The starting design was a 65-residue minibinder with three helices, set against ALG13, a UDP-N-acetylglucosamine transferase subunit from Odonata (the sequence may cover just one domain). All structures and binding changes here came from computation, and none was measured at the bench.

Target sequence: MASKHIFVTVGTTKFDPLISTILRPQTLRVFRSRGYGSVSVQVGNGDVELVSGTVEGINISCFRFLPSIANEINNADLVISHAGAGTCLEVLNAQKPLIAVVNSDLMDDHQAICVNFSQVNTQVELAKKLSDDGHIIFSEGPEKLAVVFQNSDFTKLTPFPPGQPQKFAEFLDNFMGFKVSTR

Starting design: MSLTEKINKDFAKFVVDLIKRKSKNKEEAKKLFLKIKKKVKESGIELDLKTQLYFADAEDSILNE

A model of the two together, with the target as the first chain:
């Protein structure tokens, strides 16, 4: 019975198509076929109302927000998330497998409008680079998730190496040193 | 967690805290962050992927808070 656990998160965003896809009987059967027996879901600002319980032999629980999702990540054998930079970092820092899923609705609805749309595009591009480098798995939308999950070998994912923040720190000192007090 | 990972995390938090301390409200914080973002692009500085992710995470915190 020692089954594996999936943590699904959209952070504080709304990504109902991902949540709905995860909870379809067909998707849950695919999870079970690879030894997963439970799924915890952070629905964020979504409208999907879910009944906690057992479906297709999978134990399901849902929540909207917690002060920290660190425990949820650390307890997971796989994380499935929106393609957010912060979430990718948290999961990689915890050394857990990650499938990052694109939310195309954010890109389509707001293409003409604002900085937030440009920022979402940047985060998706960074998640794609993480995938190209072999650190995470990238899904081109919720509809591809089951196939991506079935075909993925999570043991092939490689650790994400340390960064070199010194260049940025030096830049910031030069940019802000004349008018900005440090902490 | 490695020392380098702590430094990366500390720098992202440092950027957010500094911007918030230098700003009277969310709108000033957004404007200041966008100035920094523009200057980073203009400088031609090449940042590693993990640093880019921390910068994007800081941006998300400031712009979508």
């Amino acid at each position: 019975m020692a089954s594996k656990h999936i943590f699904v998160t959209v952070g504080t965003t709304k990504f109902d198509p991902l949540i709905s896809t995860i909870l379809r009987p067909q998707t849950l059967r695919v999870f079970r076929s690879r030894g997963y027996g439970s799924v915890s879901v952070q629905v964020g600002n979504g409208d999907v109302e879910l009944v906690s319980g057992t479906v297709e032999g999978i134990n399901i629980s849902c929540f909207r927000f917690l002060p920290s999702i660190a425990n949820e990540i650390n307890n997971a054998d796989l994380v499935i998330s929106h393609a957010g930079a912060g979430t990718c970092l948290e999961v990689l820092n915890a050394q857990k497998p990650l499938i990052a899923v694109v939310n195309s609705d954010l890109m389509d609805d707001h293409q003409a409008i604002c900085v937030n749309f440009s920022q979402v595009n940047t985060q998706v591009e960074l998640a794609k680079k993480l995938s190209d480098d072999g650190h995470i798995i990238f899904s081109e939308g919720p509809e591809k998730l089951a196939v991506v999950f079935q075909n993925s070998d999570f043991t092939k994912l490689t650790p994400f190496p340390p960064g070199q923040p010194q260049k940025f720190a030096e830049f910031l000192d030069n940019f802000m040193g004349f008018k900005v007090s440090t902490r | 967690m490695s020392l380098t990972e702590k430094i990366n995390k500390d720098f992202a938090k440092f950027v957010v805290d500094l911007i918030k301390r230098k700003s009277k409200n969310k709108e000033e914080a957004k404007k200041l962050f966008l100035k920094i973002k523009k200057k980073v692009k203009e400088s031609g500085i090449e940042l590693d992927l993990k640093t880019q992710l921390y910068f994007a995470d800081a941006e998300d915190s400031i712009l979508n808070e």

The binder's first two helices lay along a largely hydrophobic target helix running from Pro165 to Met176. Its third helix covered a second patch, formed by the target's Leu89, Leu126, Leu130 and Phe160, and also met the target loop from Phe160 to Gln164. Residues numbered up to 65 below are the binder's, and higher numbers are the target's. A script chose the mutations, applying them each time to the best design so far, which I call the parent sequence.

The first mutant combined Ile7Tyr, Leu49Ser and Leu53Ala. Ile7 had only grazed the target's Pro165, while the two leucines in helix 3 both packed against Leu130 and Phe160, among other neighbours. The mutant was predicted to associate less readily than the parent sequence and was dropped. Tyr7 reached Pro165, but Ser49 kept only Lys129, and Ala53 only Leu89 and Leu126. Shortening both leucines probably left the hydrophobic patch poorly covered.

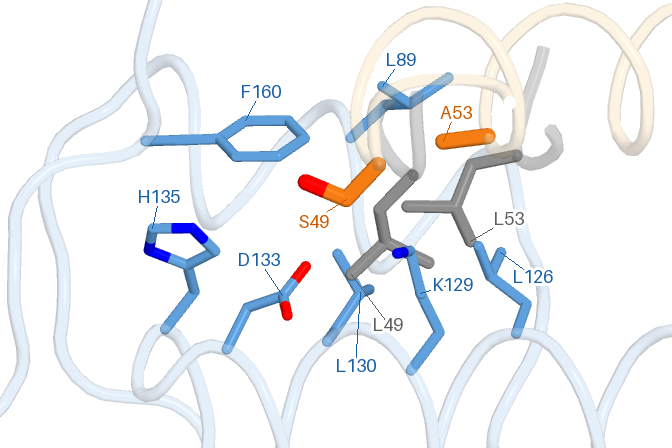
Leu53Ala and Leu49Ser near the target's Leu89, Leu126, Leu130 and Phe160, with old side chains in gray, new ones in orange and target residues in blue. Each close-up shows one of several predicted models, with close polar atoms joined by dashes; only those that persist from model to model count as bonds in the text.

Next came Asp10Ala, Leu53Phe and Phe55Lys. Asp10 had no stable target contact, Leu53 sat among Ala85, Leu89, Leu126, Leu130 and Phe160, and Phe55 rested on Phe168. Predicted affinity sank far below that of the parent sequence, which was retained. No reliable binding arrangement emerged, so any explanation is tentative. A phenyl ring may have crowded the leucine's site, or lysine may have made a poor partner for Phe168.

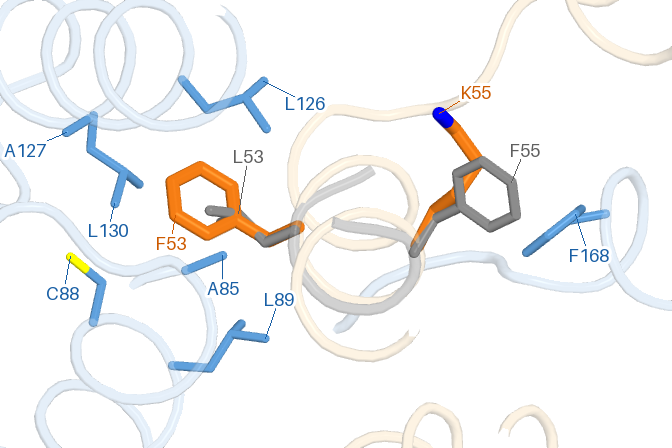
Leu53Phe and Phe55Lys with the target's Ala85, Leu89, Leu126, Leu130 and Phe168.

Ile45Leu altered the loop between helices 2 and 3, where the isoleucine touched the target's Lys167. The binder's modelled hold was essentially unchanged, and Ile45 stayed. Leucine contacted Phe168 and Phe171 as well as Lys167, but the two isomers are equally large and similarly greasy, and apparently either could do the job.

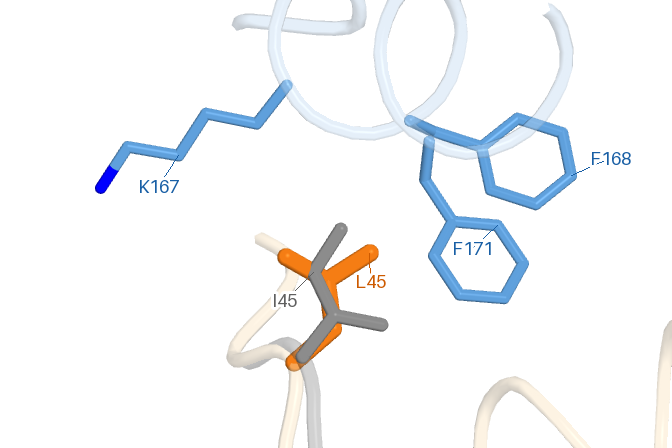
Ile45Leu beside the target's Lys167, Phe168 and Phe171.

Ile7Tyr was then paired with Asp48Gln. Ile7 lay at the edge of Pro165, and the loop residue Asp48 packed on Gly163 and Gln164, hydrogen-bonding to the latter's backbone. The pair seemed to hurt predicted binding badly and was rejected. Gln48 preserved the aspartate's contacts and Tyr7 packed on Pro165, but Phe11 lost Pro165, Asn8 lost Gly163, and Lys50 lost its bond to the Pro161 backbone. Either mutation could have disturbed the fit along this stretch of the target.

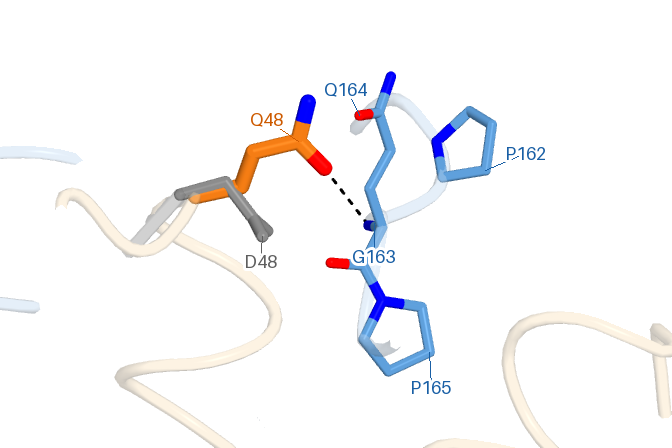
Asp48Gln against the target's Pro162, Gly163, Gln164 and Pro165.

Another mutant carried Leu18Arg, Lys50His and Gln52Asp. Leu18 had packed on the target's Met176 and Gln52 on Leu126, while Lys50 lay along the target loop and bonded to the Pro161 backbone. Given these mutations, the model expected diminished binding, so the parent sequence stood. Arg18 traded Met176 for Leu172, Phe178 and a salt bridge to Asp173. His50 added a backbone bond to Gly163, Asp52 kept Leu126, and nearby Asp48 lost its packing on the loop. Placing charges beside hydrophobic residues may have cost more than the new polar contacts returned.

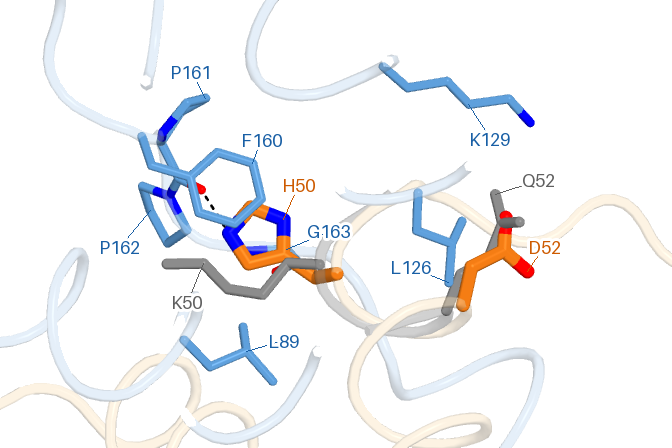
Lys50His and Gln52Asp with the target's Leu126 and its loop from Phe160 to Gly163.

Val15Ile and Lys50Arg were tried together. Val15, in helix 1, barely reached Phe168 and Leu172, and Lys50 had its loop packing and its bond to Pro161. With this pair in place, the parent sequence was predicted to be outperformed, and the mutant replaced it. Ile15 remained a marginal contact. Arg50 bonded to the backbones of both Phe160 and Pro161 and also to Asn93, which lost its bond to the binder's Tyr54. Arginine's guanidinium group can donate hydrogen bonds in several directions, making it the likelier contributor, although it was not tested alone.

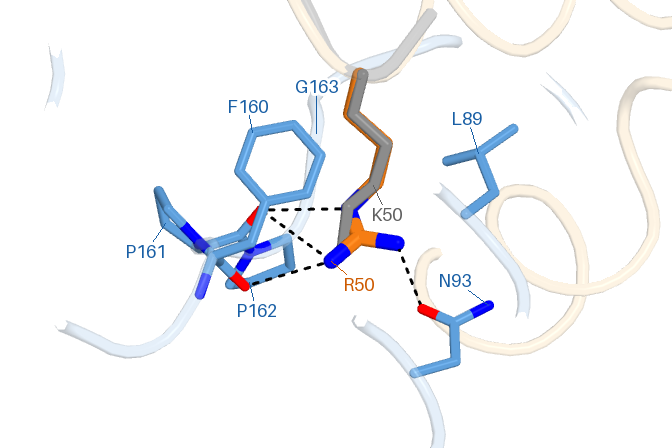
Lys50Arg among the target's Asn93, Phe160, Pro161, Pro162 and Gly163.

Lys22Arg changed a helix 1 residue that packed on the target's Phe178. This mutant was predicted to associate about as readily as the parent sequence and was not kept. Arg22 moved to Met176, packing against it and bonding to its backbone, while Thr4 and Asn8 each lost a contact. The gains and losses may simply have cancelled.

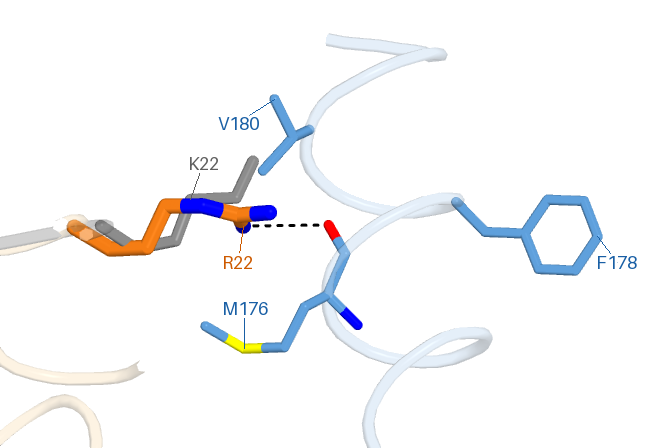
Lys22Arg near the target's Met176, Phe178 and Val180.

Asp57Ala removed a carboxylate from helix 3, where it had sat against the target's Gly86. Predicted affinity stayed roughly level, and the parent sequence remained. Ala57 touched the neighbouring Ala85 instead, which suggested that the acidic group had been contributing little overall.

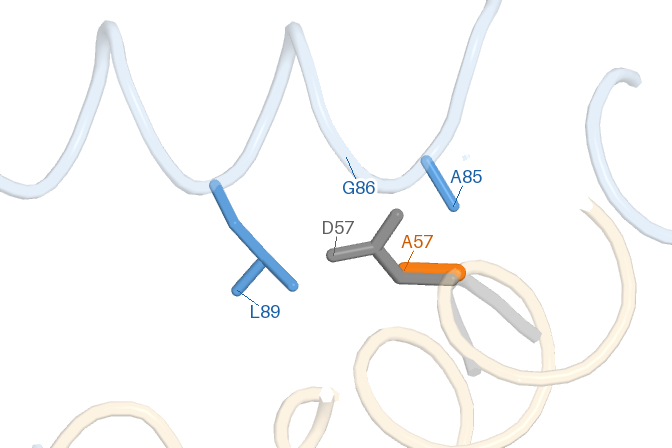
Asp57Ala beside the target's Ala85, Gly86 and Leu89.

Lys39Arg, Val40Leu and Glu59Phe followed. In helix 2, Lys39 packed on Phe171 and Phe175, and Val40 on Phe168 and Phe171. Glu59, in helix 3, touched Gln119. The computed hold on the target was much the same, so none was adopted. Arg39 and Leu40 kept the same aromatic partners, and Phe59 added Val115. The target's phenylalanines seemed content with either set of side chains, since both offered hydrocarbon to pack against.

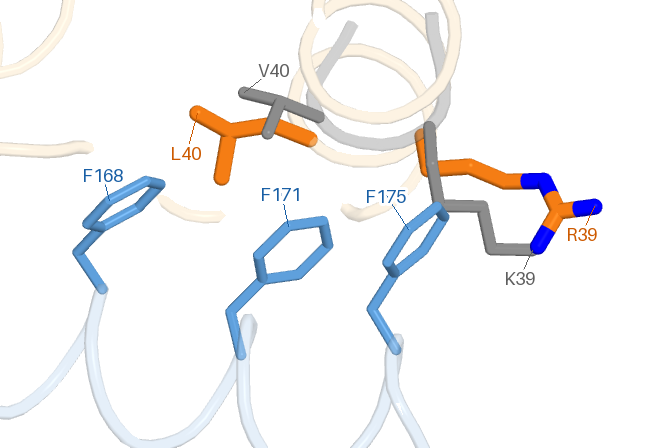
Lys39Arg and Val40Leu facing the target's Phe168, Phe171 and Phe175.

Leu49Tyr and Arg50Val changed adjacent residues in helix 3. Leu49 packed on Lys129, Leu130 and Phe160, and Arg50 linked Asn93 to the target loop. The change appeared to hurt predicted binding severely and was discarded. The model could not place this binder with confidence. Valine's side chain cannot make any of arginine's hydrogen bonds, and tyrosine may have been too bulky, but the two effects could not be separated.

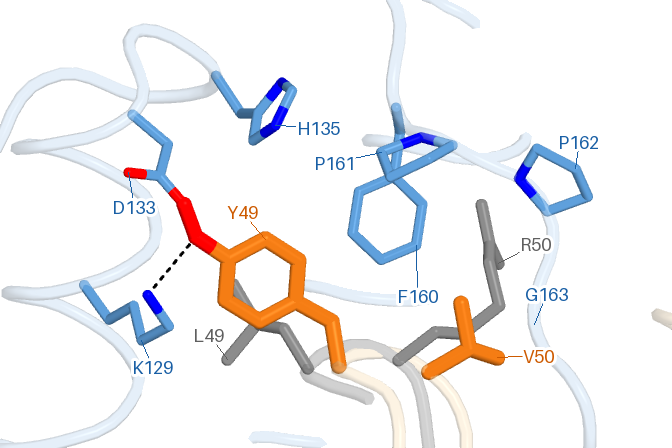
Arg50Val and Leu49Tyr with the target's Lys129 and its loop from Phe160 to Gly163.

The next mutant had Lys22Leu, Lys39Val and Asp48Tyr. Lys22 had touched Phe178, Lys39 had spanned Phe171 and Phe175, and Asp48 had packed on Gly163 and bonded to the Gln164 backbone. For this combination the model expected greatly diminished binding, leaving the parent sequence in place. There was no trustworthy complex to inspect. Valine may have been too short to cover both rings, or tyrosine may have fitted the loop poorly. Both replacements of Asp48 had now appeared in poor mutants, though always with other mutations.

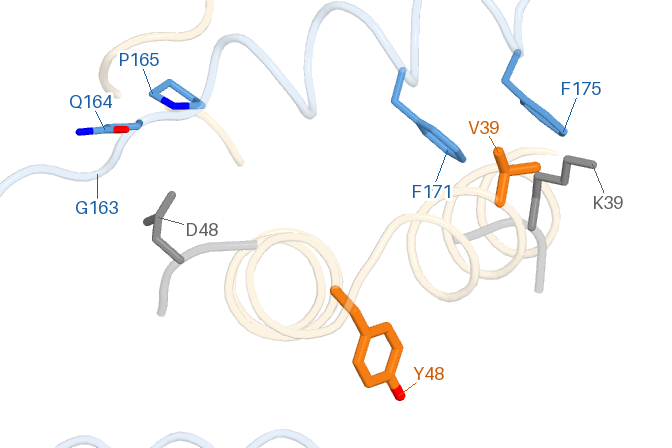
Lys39Val and Asp48Tyr, laid onto the earlier design's pose, with the target's Gly163, Gln164, Pro165, Phe171 and Phe175.

Lys35Tyr was combined with Leu49Tyr. Lys35, in helix 2, only brushed Phe175, while Leu49 had its contacts with Lys129, Leu130 and Phe160. Against this mutant, the parent sequence was predicted to be much the better binder, and it was kept. Tyr35 packed on Phe175, but Lys39 lost Phe171. Tyr49 gained a hydrogen bond to Lys129 and gave up Leu130. Ser49 had also lost Leu130, so leucine may have been the best fit there, though position 49 was never changed alone.

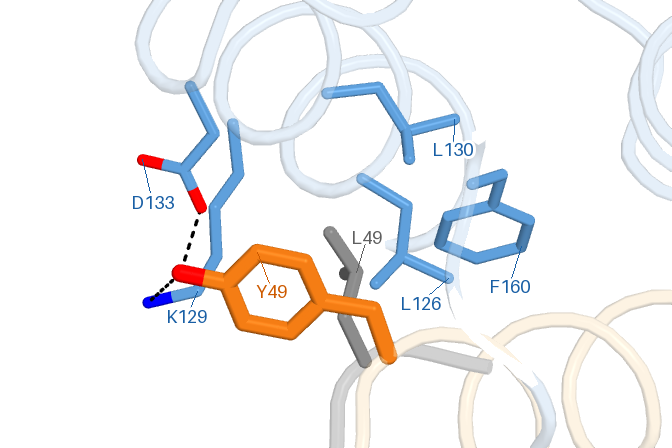
Leu49Tyr among the target's Leu126, Lys129, Leu130, Asp133 and Phe160.

Phe14Asn, Leu18Met and Lys22Asn all fell in helix 1. Phe14 had no consistent target contact, Leu18 by now touched Met176 and Phe178, and Lys22 touched Phe178. The mutant was predicted to associate more readily and became the parent sequence. Asn14 stayed clear of the target, while Met18 and Asn22 both packed on Met176. Near the binder's N-terminus, Leu3 gained packing on Ala169 and Leu172 and a backbone bond to Asp173, as Thr4 and Asn8 gave up earlier contacts. That resettling along the target helix may explain the gain, which could not be assigned to one mutation.

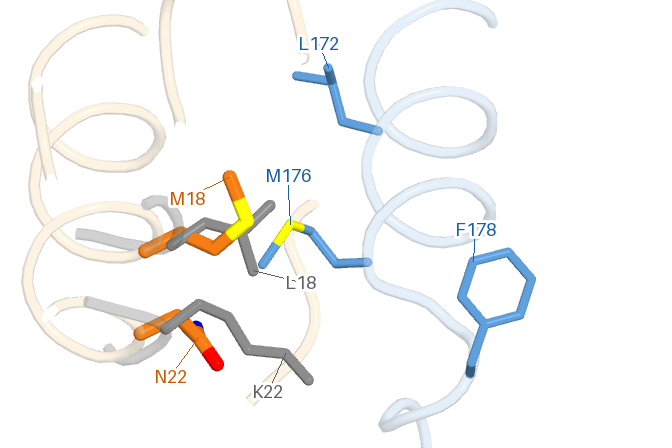
Lys22Asn and Leu18Met near the target's Leu172, Met176 and Phe178.

Phe11Ile came with Glu59Pro. Phe11, in helix 1, lay across the target's Pro165 and Ala169, and Glu59 touched Gln119. Predicted affinity fell below that of the parent sequence, and both were dropped. Ile11 reached only Pro165, Leu3 also lost Ala169, and Pro59 touched Phe117 instead of Gln119. Poorer coverage of Ala169 was a plausible cause, though proline can also distort a helix.

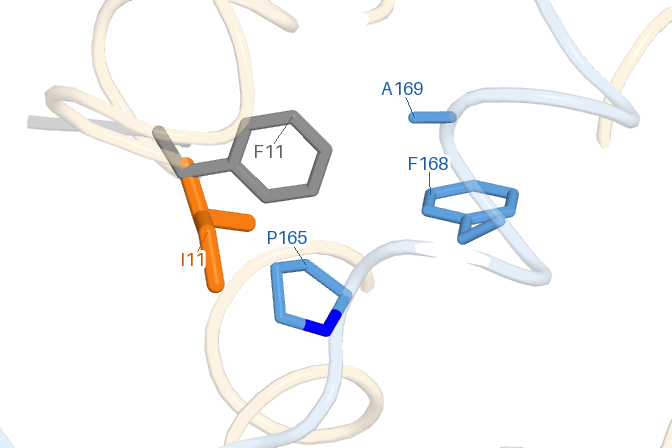
Phe11Ile beside the target's Pro165, Phe168 and Ala169.

Asp57Val and Asp60Ser replaced two acids in helix 3, the first resting on Gly86 and the second scarcely touching Gln119 and Gln123. The modelled hold barely changed, and the parent sequence was retained. Val57 shifted to Ala85, as alanine had, and Ser60 hydrogen-bonded to Gln119. This end of the helix appeared not to depend on either charge.

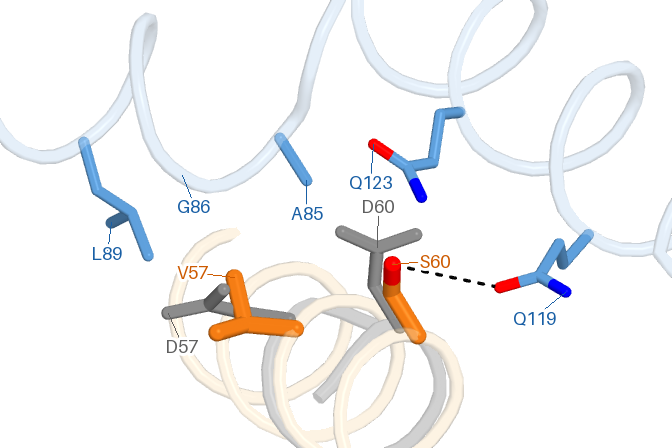
Asp57Val and Asp60Ser with the target's Ala85, Gly86, Leu89, Gln119 and Gln123.

Ser2Arg changed a residue in the N-terminal loop that hydrogen-bonded to the target's Asp173. The mutation seemed to help predicted binding and was carried into the parent sequence. Arg2 packed against Asp173, with no hydrogen bond or salt bridge evident. A positive charge near that acid could have been favorable, but the contacts alone did not explain the gain.

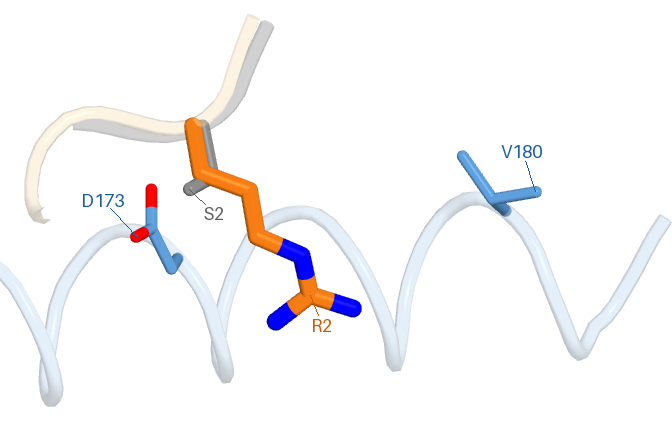
Ser2Arg with the target's Asp173 and Val180.

Leu3Trp enlarged the neighbouring residue, which packed on Ala169 and Leu172 and bonded through its backbone to Asp173. Given tryptophan here, the model expected sharply diminished binding, so leucine stayed. Trp3 kept the backbone bond but packed on Asp173 instead of the two hydrophobic residues. Thr4 also lost a bond to Asp173, and Ile15 lost Leu172. The indole was probably too large for the space that leucine filled.

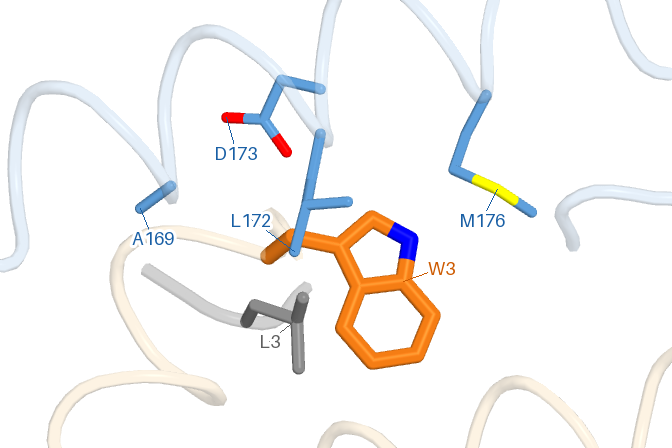
Leu3Trp near the target's Ala169, Leu172, Asp173 and Met176.

Phe11Ile was also tried alone, replacing the ring that covered Pro165 and Ala169. The parent sequence was predicted to be the better binder by a wide margin and was kept. Ile11 again held only Pro165, while Arg2 lost Asp173 and Lys39 lost Phe171. This time the mutation itself was responsible, most likely because a shorter, branched side chain could not span both residues as the flat ring had.

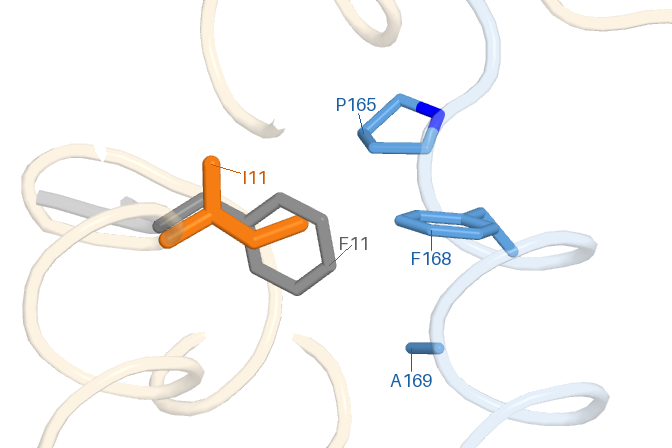
Phe11Ile with the target's Pro165, Phe168 and Ala169.

The best design overall carried Ser2Arg, Phe14Asn, Val15Ile, Leu18Met, Lys22Asn and Lys50Arg. It had a confidently modelled interface and was predicted to bind far better than the starting design.

Final design: MRLTEKINKDFAKNIVDMIKRNSKNKEEAKKLFLKIKKKVKESGIELDLRTQLYFADAEDSILNE

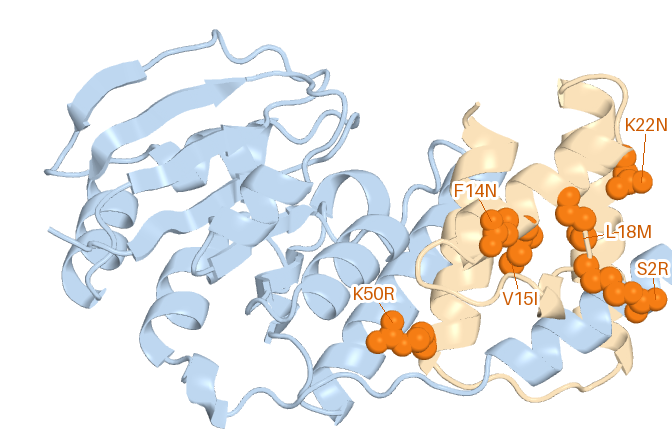
The whole final complex, with the target in pale blue, the binder in pale orange and the side chains that differ from the start as orange spheres.

For this target, the predictions favored closely fitted hydrophobic side chains on both patches. Along the target helix, the clearest cases were the binder's Leu3 on Ala169 and Leu172, and Phe11 across Pro165 and Ala169. Met18 covered Met176, while Lys39, Val40, Ile45 and Phe55 met the target's exposed phenylalanines. On the other patch, the preferred designs kept Leu49 and Leu53 against Leu126, Leu130 and Phe160, although that evidence came from combined mutations.

Among polar residues, the predictions favored Arg2 near Asp173, Arg50 bridging Asn93 and the loop backbone, and retaining Asp48 beside Gln164. Positions 45, 57 and 60 tolerated the replacements tried, as did conservative swaps at 39 and 40. The changes to avoid were tryptophan at 3 and isoleucine at 11 and, less certainly, shrinking or enlarging the leucines at 49 and 53, putting lysine at 55, or removing the hydrogen-bond donor at 50.